User: The target is a nuclear transport factor 2 family protein from Nocardioidaceae.

Target sequence: MTDIEALTARLQRLEDIEAARNMHHVYAEILEEPNAKTVGQLFADDGVLRTPMGDFVGRDDIEGFYAMAFEADTSVKQHLIVNPKVISAEPGLVRLQSYFLYLGRGDDASVIGWGTYDDLIDVSGPDPLFREKTIGIIVGTTLEAGWKKVVQ

Starting nanobody, numbered sequentially along its chain: QVQLVESGGGVVQPGRSLRLSCAASGSVDSILFTGWYRQAPGKQRELVASISVKKGKPNYADSVKGRFTISRDNSKNTMYLQMNSLKPEDTAVYYCYAVTKDKDSEDPFFWKLYWGQGTQVTVSS

Here is the predicted structure of the unmutated complex.
Amino acid sequence: MTDIEALTARLQRLEDIEAARNMHHVYAEILEEPNAKTVGQLFADDGVLRTPMGDFVGRDDIEGFYAMAFEADTSVKQHLIVNPKVISAEPGLVRLQSYFLYLGRGDDASVIGWGTYDDLIDVSGPDPLFREKTIGIIVGTTLEAGWKKVVQ
Amino acid sequence: QVQLVESGGGVVQPGRSLRLSCAASGSVDSILFTGWYRQAPGKQRELVASISVKKGKPNYADSVKGRFTISRDNSKNTMYLQMNSLKPEDTAVYYCYAVTKDKDSEDPFFWKLYWGQGTQVTVSS
Repeated sequence: MTDIEALTARLQRLEDIEAARNMHHVYAEILEEPNAKTVGQLFADDGVLRTPMGDFVGRDDIEGFYAMAFEADTSVKQHLIVNPKVISAEPGLVRLQSYFLYLGRGDDASVIGWGTYDDLIDVSGPDPLFREKTIGIIVGTTLEAGWKKVVQ
Repeated sequence: QVQLVESGGGVVQPGRSLRLSCAASGSVDSILFTGWYRQAPGKQRELVASISVKKGKPNYADSVKGRFTISRDNSKNTMYLQMNSLKPEDTAVYYCYAVTKDKDSEDPFFWKLYWGQGTQVTVSS
């Protein structure tokens, strides 16, 4: 491999990682203006979403999950996706692990919570797509209750 | 926790009707909306119909609009799917589901999804 070929491969890897990280910004923005079809477009046709509520396979099934989520949670919400760690970066395919911070302002309560994402992102095409997304939920509380919640 | 039990599946000829039931028990006051998915062999599951408990507003997949009707009897905590003008492509396992939000739990904000075990509907000549 020539010096130019080695540098080009390194640059491509960095570009792939940056494209994958940008999906977190795109995903978070879409969740602020919730639309299940728009979220579904971020997934490959045969993409997989894994959640504590179960697995959703294929774009239509995944749209169904987000439609349920948005109907169940009508608060004004924001997801802050933080601390992305590159787990693997093959040409055109990047795996990231990250945390998310959820902030929600609802009619009766304000909520803060956090969880995790494990994302396998296909960046080989013109627009990045989630091939797999795994959502973990760690904790949530209302601002009124705070962190004094005792384990039940 | 919510438990869901489906009934009413069976084998019918095209053009006939069936009525599915989904009885809910447990923390039923926490149910926000409920509905039906179906899954045919080798296919992805798909939403069939849903109904909001508080508002009573139904929603239907395009493929079943005008033929299927979802309703709920609040006194029995039971949801129904009336399936008219059945077609062979309606053949599937039908699953009821419920989405809950428990205001008194340690995660009063996060919603949960519960599934029944499914009931088979077969439409064949």

Advisor: All structures and binding outcomes here are computed predictions, not experimental measurements.

User: What is your best estimate of whether Ser105→Glu + Asp107→Gln strengthens, weakens or preserves binding?

Advisor: Preserves it, by this estimate. In the binder's CDR3, Ser105 has no stable contact and Asp107 only grazes target Gly140. Both replacements brush Gly140, and Gln107 also skims Ile137, apparently too lightly to matter. The starting design remains the template.

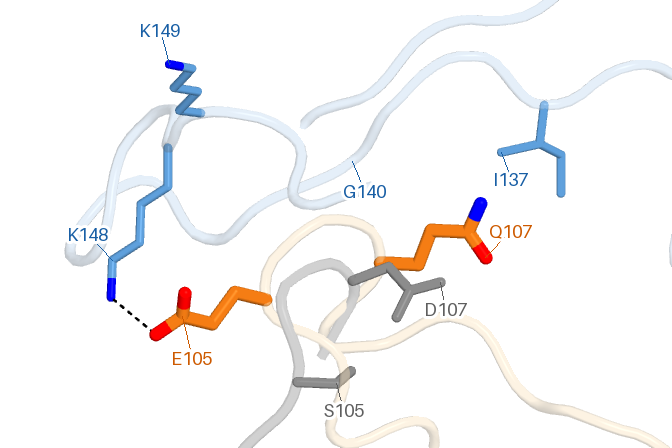
Ser105→Glu + Asp107→Gln near target Ile137 and Gly140, with old side chains gray, new ones orange and target residues blue. The close-ups each come from a single predicted structure, whose polar contacts are dashed; the text goes by what most predictions agree on, which may be fewer bonds.

User: Can I order Leu32→Trp + Phe33→Leu without worrying about losing binding?

Advisor: Yes, predicted binding holds steady. In CDR1, Trp32 rests on the target's helical Ala72 as leucine does. Leu33 keeps target Met68 and Glu71 but loses Ala72. Binder Lys54 gains a salt bridge to target Asp108, while binder Trp111 loses target Phe65 and Met68. These changes may cancel, and the template stays.

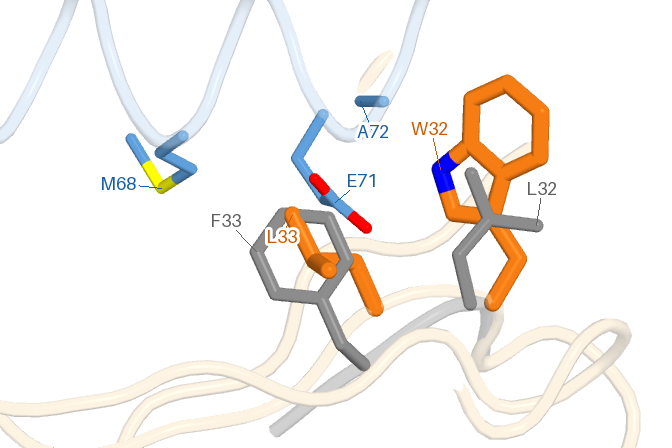
Leu32→Trp + Phe33→Leu beside target Met68, Glu71 and Ala72.

User: Would you expect Asp107→Thr + Phe110→Thr to help this binder engage the target?

Advisor: No, it should hinder engagement severely. In the template, Asp107 grazes target Gly140 and Phe110 lies against Ile137 on a target strand. The variant has no reliable pose, so its contacts cannot explain the drop. Two β-branched residues might distort CDR3, but neither mutation is isolated, and both are dropped.

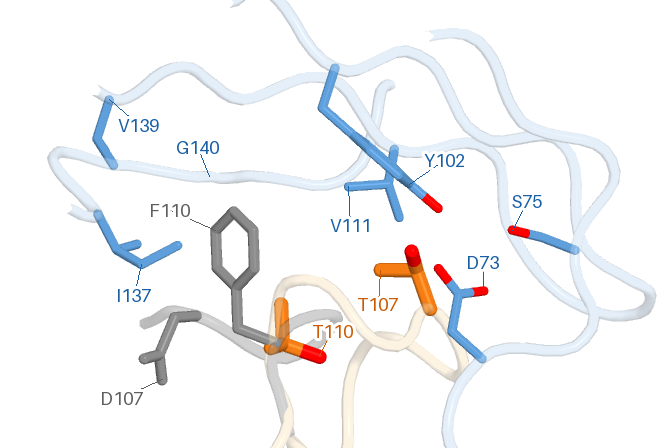
Asp107→Thr + Phe110→Thr laid onto the template's pose, near target Ile137 and Gly140.

User: Gain, loss or no change from Ser105→Gln + Trp111→Phe?

Advisor: A large predicted loss, so neither is kept. Binder position 105 has no stable contact either way. Trp111 covers a hydrophobic target patch of Met53, Phe65, Met68, Ala69 and Ala72, and Phe111 keeps all but Met68. The smaller ring may leave the patch underfilled, though losing Met68 is tolerated in round 2, so the contacts don't fully explain this.

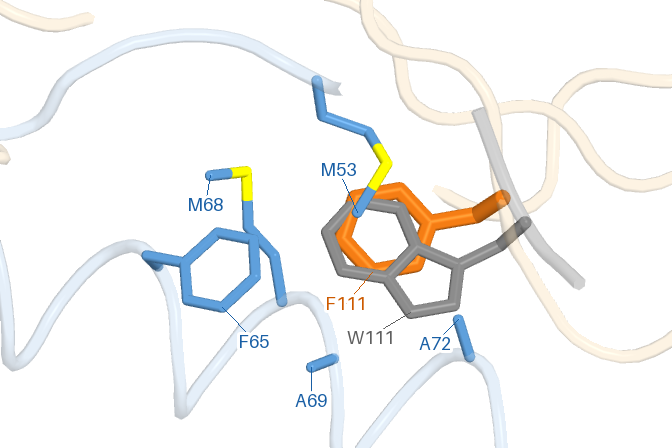
Trp111→Phe against target Met53, Phe65, Met68, Ala69 and Ala72.

User: Does the Phe33→Glu + Phe109→Leu variant bind less or more avidly than the template?

Advisor: More avidly, by prediction, and it becomes the template. The pose shifts: in CDR3, Leu109 sits on target Val111 instead of Tyr102, and binder Ser52 gains a hydrogen bond to target Glu71. Glu33 gives up target Met68 and Ala72 and puts its negative charge beside Glu71. That looks unfavorable, so the benefit may come from leucine or the new seating.

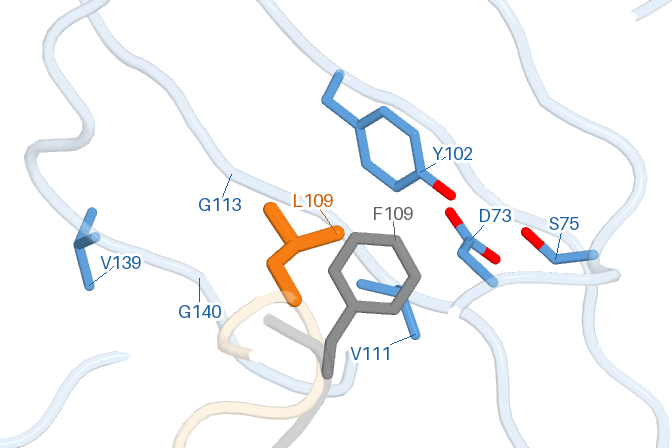
Phe109→Leu near target Tyr102, Val111 and Gly113.

User: Should Glu33→Val + Phe110→Met be avoided?

Advisor: No, it boosts predicted binding and gives the new template. Val33 removes the like-charge pairing and packs against target Glu71 and Ala72. Flexible Met110 reaches target Ile137, which Phe110 no longer holds. Either could help.

The pose moves again, and framework Tyr37 hydrogen-bonds to the target backbone at Asp61 and Gly64. Binder Gln44, Ser52 and Lys101 lose their contacts with target Val57, Glu71 and Ala72, respectively.

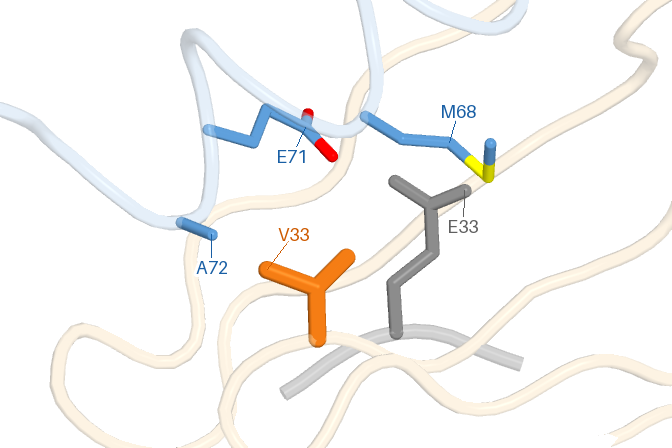
Glu33→Val beside target Met68, Glu71 and Ala72.

User: Does Val28→Thr + Lys57→Arg + Asp107→Asn strengthen, weaken or preserve binding?

Advisor: Preserves it, by this estimate, and the template stands. Binder position 28 has no stable contact either way, and Arg57 in CDR2 loses lysine's faint touch on target Glu71. Asn107, like aspartate, lies on target Val139 and Gly140 and hydrogen-bonds to the Gly140 backbone, suggesting that the charge is unnecessary.

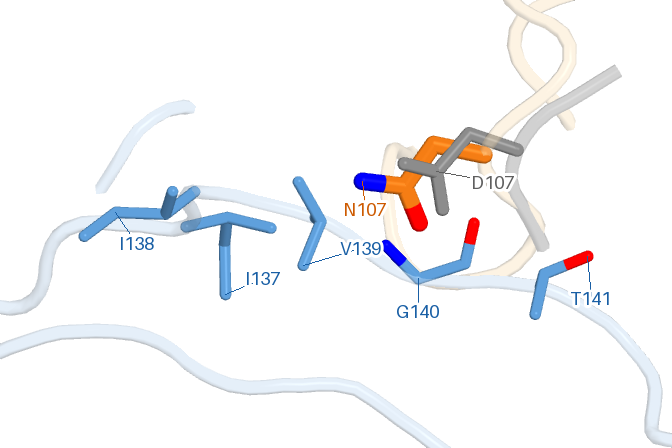
Asp107→Asn along target Ile137 to Thr141.

User: Can I order Val99→Phe + Asp107→Asn + Trp111→Arg without risking binding?

Advisor: Yes, binding is expected to improve, and all three enter the template. In CDR3, Val99 reaches only target Met68, whereas Phe99 spans Met53, Phe65, Met68, Ala69 and Ala72. Arg111 keeps target Met53 but gives up tryptophan's contacts with Ala69, Ala72 and Asp73. Asn107 keeps aspartate's contacts. The hydrophobic patch seems to want an aromatic ring that either binder position can supply, though no variant isolates Phe99.

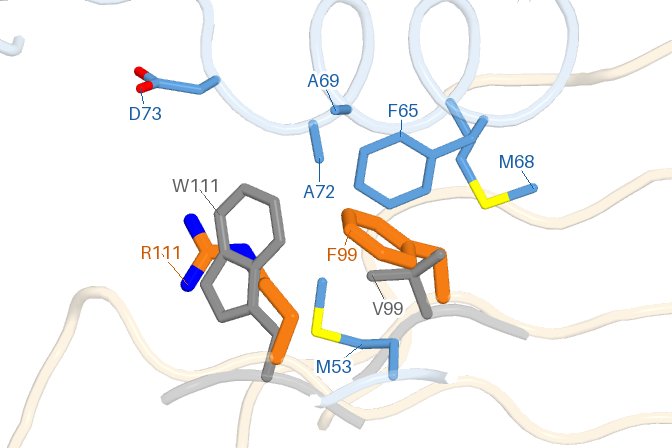
Val99→Phe + Trp111→Arg at target Met53, Phe65, Met68, Ala69 and Ala72.

User: Would you expect Glu106→Pro + Arg111→Lys to help engagement?

Advisor: No, predicted engagement is unaffected, so neither is kept. Pro106 skims target Gly140 as glutamate does, and also brushes Val150. Lys111 rests on target Met53 like arginine, plausibly because both have a long aliphatic stem.

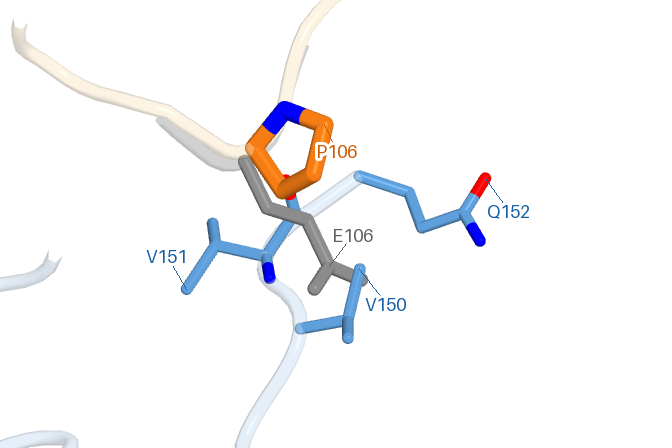
Glu106→Pro near target Val150, Val151 and Gln152.

User: Gain, loss or no change from Val28→Thr + Arg111→Lys?

Advisor: No change is predicted. Binder position 28 still lacks a stable contact, and Lys111 again keeps target Met53. Binder Leu109 picks up target Ile137 and Gly140 while binder Phe99 loses Phe65, apparently an even trade. The template stays.

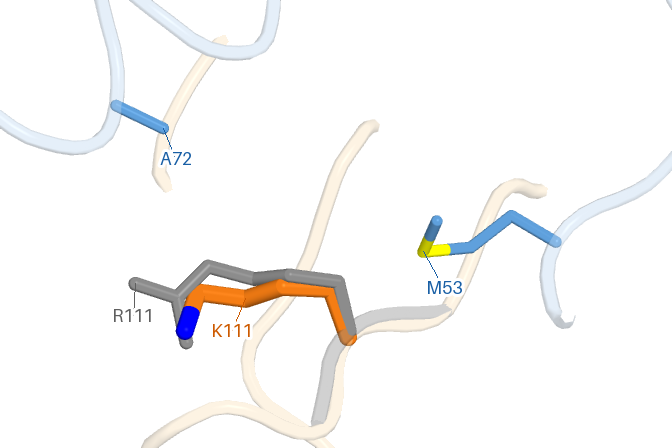
Arg111→Lys beside target Met53 and Ala72.

User: Does the Ser50→Ala + Leu113→Ser variant bind less or more avidly than the template?

Advisor: Less avidly, by prediction, so it is set aside. In CDR2, Ser50 hydrogen-bonds to target Glu71; alanine lacks the hydroxyl and only grazes Met68. Binder Asn59 loses its bond to Glu71 too. In CDR3, Leu113 packs against target Met53, Phe56 and Met68, while small, polar serine merely brushes Met53. Either the lost bonds or the lost packing could be responsible.

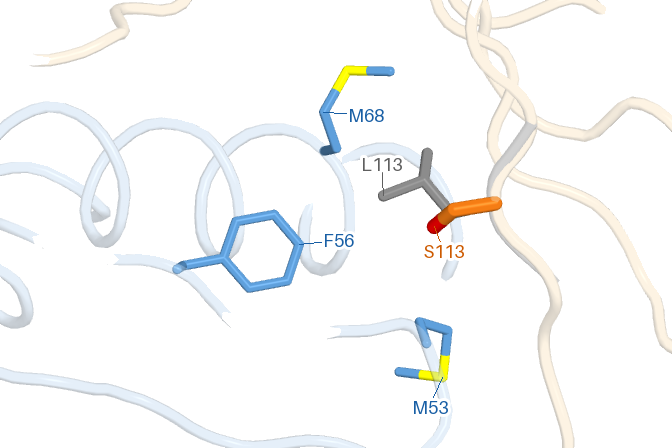
Leu113→Ser beside target Met53, Phe56 and Met68.

User: Should Phe99→Tyr + Met110→Phe be avoided?

Advisor: Not necessarily; it is predicted to be neutral. Tyr99 covers the same target patch except Phe65, and Phe110 lies on target Ile137 as methionine does. Both preserve bulky, largely nonpolar surfaces, which probably explains the tolerance. The template is unchanged.

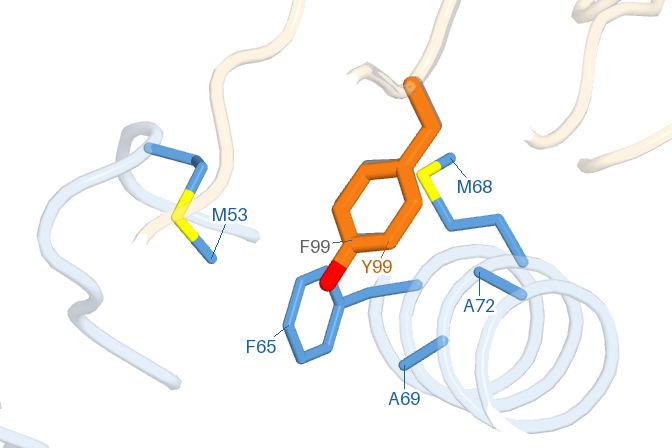
Phe99→Tyr against target Met53, Phe65, Met68, Ala69 and Ala72.

User: What is your estimate for Thr34→Met + Lys55→Arg + Arg111→Lys: does it strengthen, weaken or preserve binding?

Advisor: Preserves it, by this estimate. Binder position 34 has no stable contact either way, and Lys111 keeps target Met53. In CDR2, Lys55 only grazes the target's loop residue Thr74, whereas Arg55 packs against it and forms a hydrogen bond. That bond may do little more than replace one to water. The template stays.

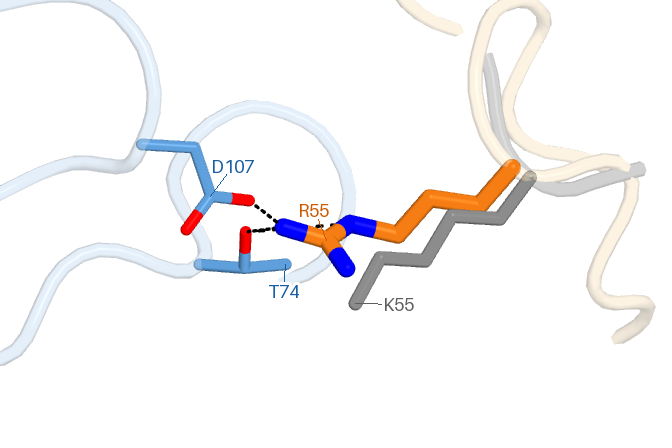
Lys55→Arg near target Thr74 and Asp107.

User: Can I order Glu106→Asp + Pro108→Val without losing binding?

Advisor: Yes, modelled binding holds steady. Asp106 trades a light touch on target Gly140 for a salt bridge to Lys148. Val108 keeps proline's packing on target Val111, Gly140 and Thr141, and its backbone, now with an amide hydrogen, bonds to that of Gly140. Added flexibility in CDR3 might offset these new contacts. Neither mutation is carried forward.

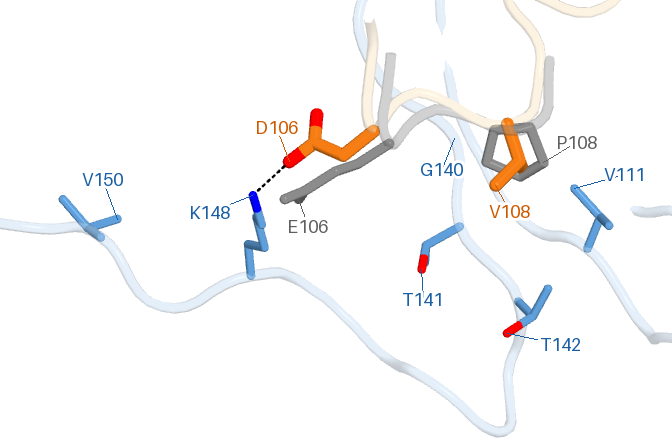
Glu106→Asp + Pro108→Val near target Val111, Gly140, Thr141 and Lys148.

User: Would you expect Asn59→Asp + Phe99→Arg to help the binder engage?

Advisor: No, it should hinder engagement greatly, and no dependable pose emerges. Asp59 would put a negative charge where binder Asn59 hydrogen-bonds to target Glu71. Arg99 would replace the ring on the hydrophobic patch with a charged group. Either could plausibly disrupt the interface, and both are dropped.

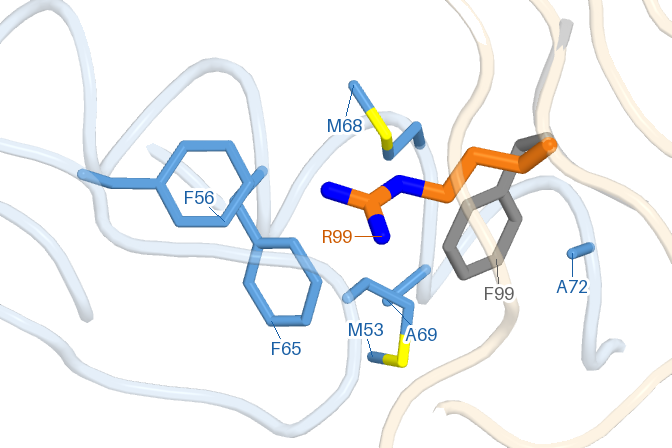
Phe99→Arg laid onto the template's pose, by target Met53, Phe65 and Met68.

User: Gain, loss or no change from Glu106→Ser + Met110→Lys?

Advisor: No change in predicted binding, and the template stays. Ser106 skims target Gly140 just as glutamate does. Lys110 only brushes target Ile137, where methionine packs against it, so close packing there seems dispensable in this template.

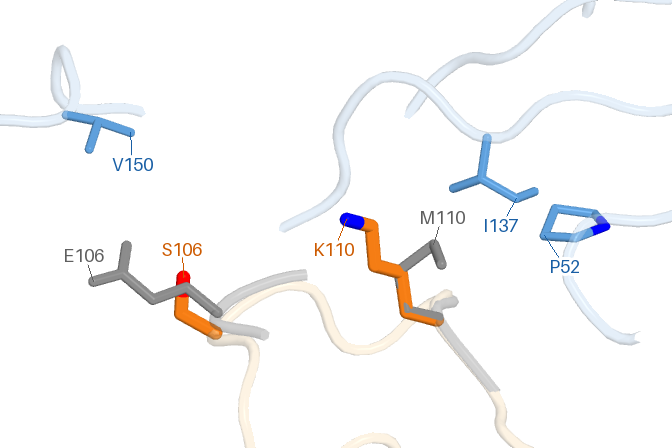
Glu106→Ser + Met110→Lys near target Pro52, Ile137 and Val150.

User: Does the Val33→Arg + Pro108→His + Leu109→Asn variant bind less or more avidly than the template?

Advisor: Far less avidly, by prediction, with no trustworthy pose. In the template, Val33 sits on target Met68, Glu71 and Ala72, Pro108 on Val111, Gly140 and Thr141, and Leu109 on Tyr102, Val111 and Gly113. Polar replacements may spoil packing on both the target's helix and its strands, but the blame cannot be divided. None is kept.

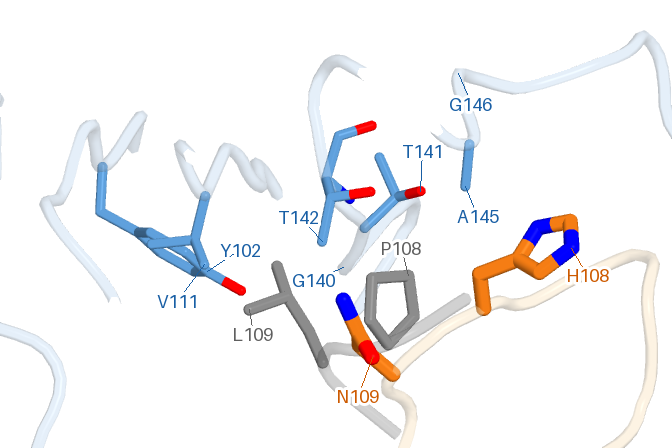
Pro108→His + Leu109→Asn laid beside target Tyr102, Val111, Gly140 and Thr141.

User: Should Asn59→Phe + Leu109→Gly + Arg111→Pro be avoided?

Advisor: Yes, predicted binding drops sharply. Phe59 cannot make asparagine's hydrogen bond to target Glu71. Gly109 forms a backbone bond with target Gly140 but has no side chain to cover Tyr102, Val111 and Gly113. Pro111 loses target Met53, and framework Gln44 loses target Asp45, Gly58 and Arg59. The damage may be cumulative, and the template stays.

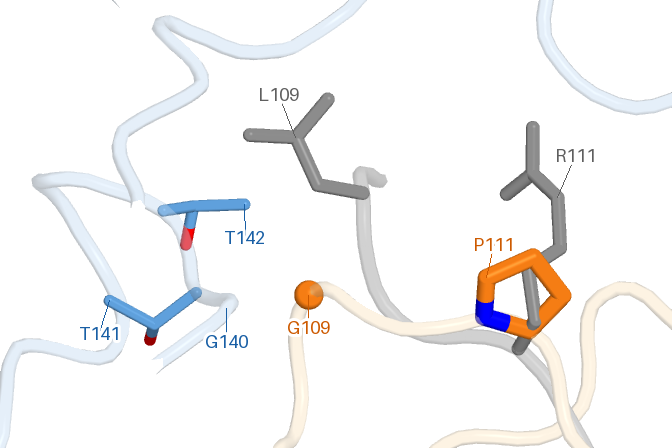
Leu109→Gly + Arg111→Pro near target Gly140, Thr141 and Thr142, with the old binder laid onto the new pose.

User: Which design comes out best?

Advisor: The round 8 template, which is predicted to bind far better than the start and has a confidently modelled interface. Its net mutations are Phe33→Val + Val99→Phe + Asp107→Asn + Phe109→Leu + Phe110→Met + Trp111→Arg.

Final sequence: QVQLVESGGGVVQPGRSLRLSCAASGSVDSILVTGWYRQAPGKQRELVASISVKKGKPNYADSVKGRFTISRDNSKNTMYLQMNSLKPEDTAVYYCYAFTKDKDSENPLMRKLYWGQGTQVTVSS

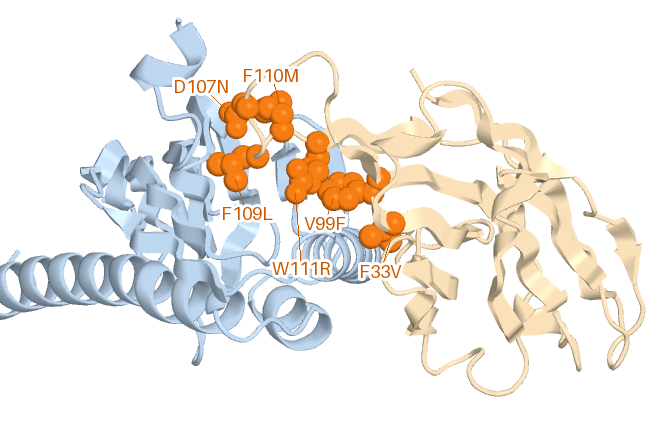
The final complex, with the target pale blue, the binder pale orange and side chains that differ from the start as orange spheres.

User: What does this target want from a binder?

Advisor: The predictions favor nonpolar cover on two surfaces. The target patch around Met53, Phe65 and Met68 suits phenylalanine or tyrosine at binder 99, flanked by Leu113 and Val33. With that ring present, arginine or lysine serves at binder 111. The target strands around Tyr102, Val111 and Gly140 suit leucine at binder 109, proline or valine at 108, and asparagine or aspartate at 107 to bond with the backbone.

They also favor neutral hydrogen-bond donors at binder 50 and 59, facing target Glu71. Framework Tyr37, Gln44 and Arg45 hold the region around target Asp61, with Arg45 forming a salt bridge, though their importance is untested. Binder 106 accepts varied side chains, and 110 takes methionine, phenylalanine or lysine.

Judging from combined mutations, the things to avoid are charge at binder 99, small or polar residues at 109 and 113, acids facing target Glu71, and paired threonines at binder 107 and 110. Extra polar contacts at the rim bring no predicted gain here.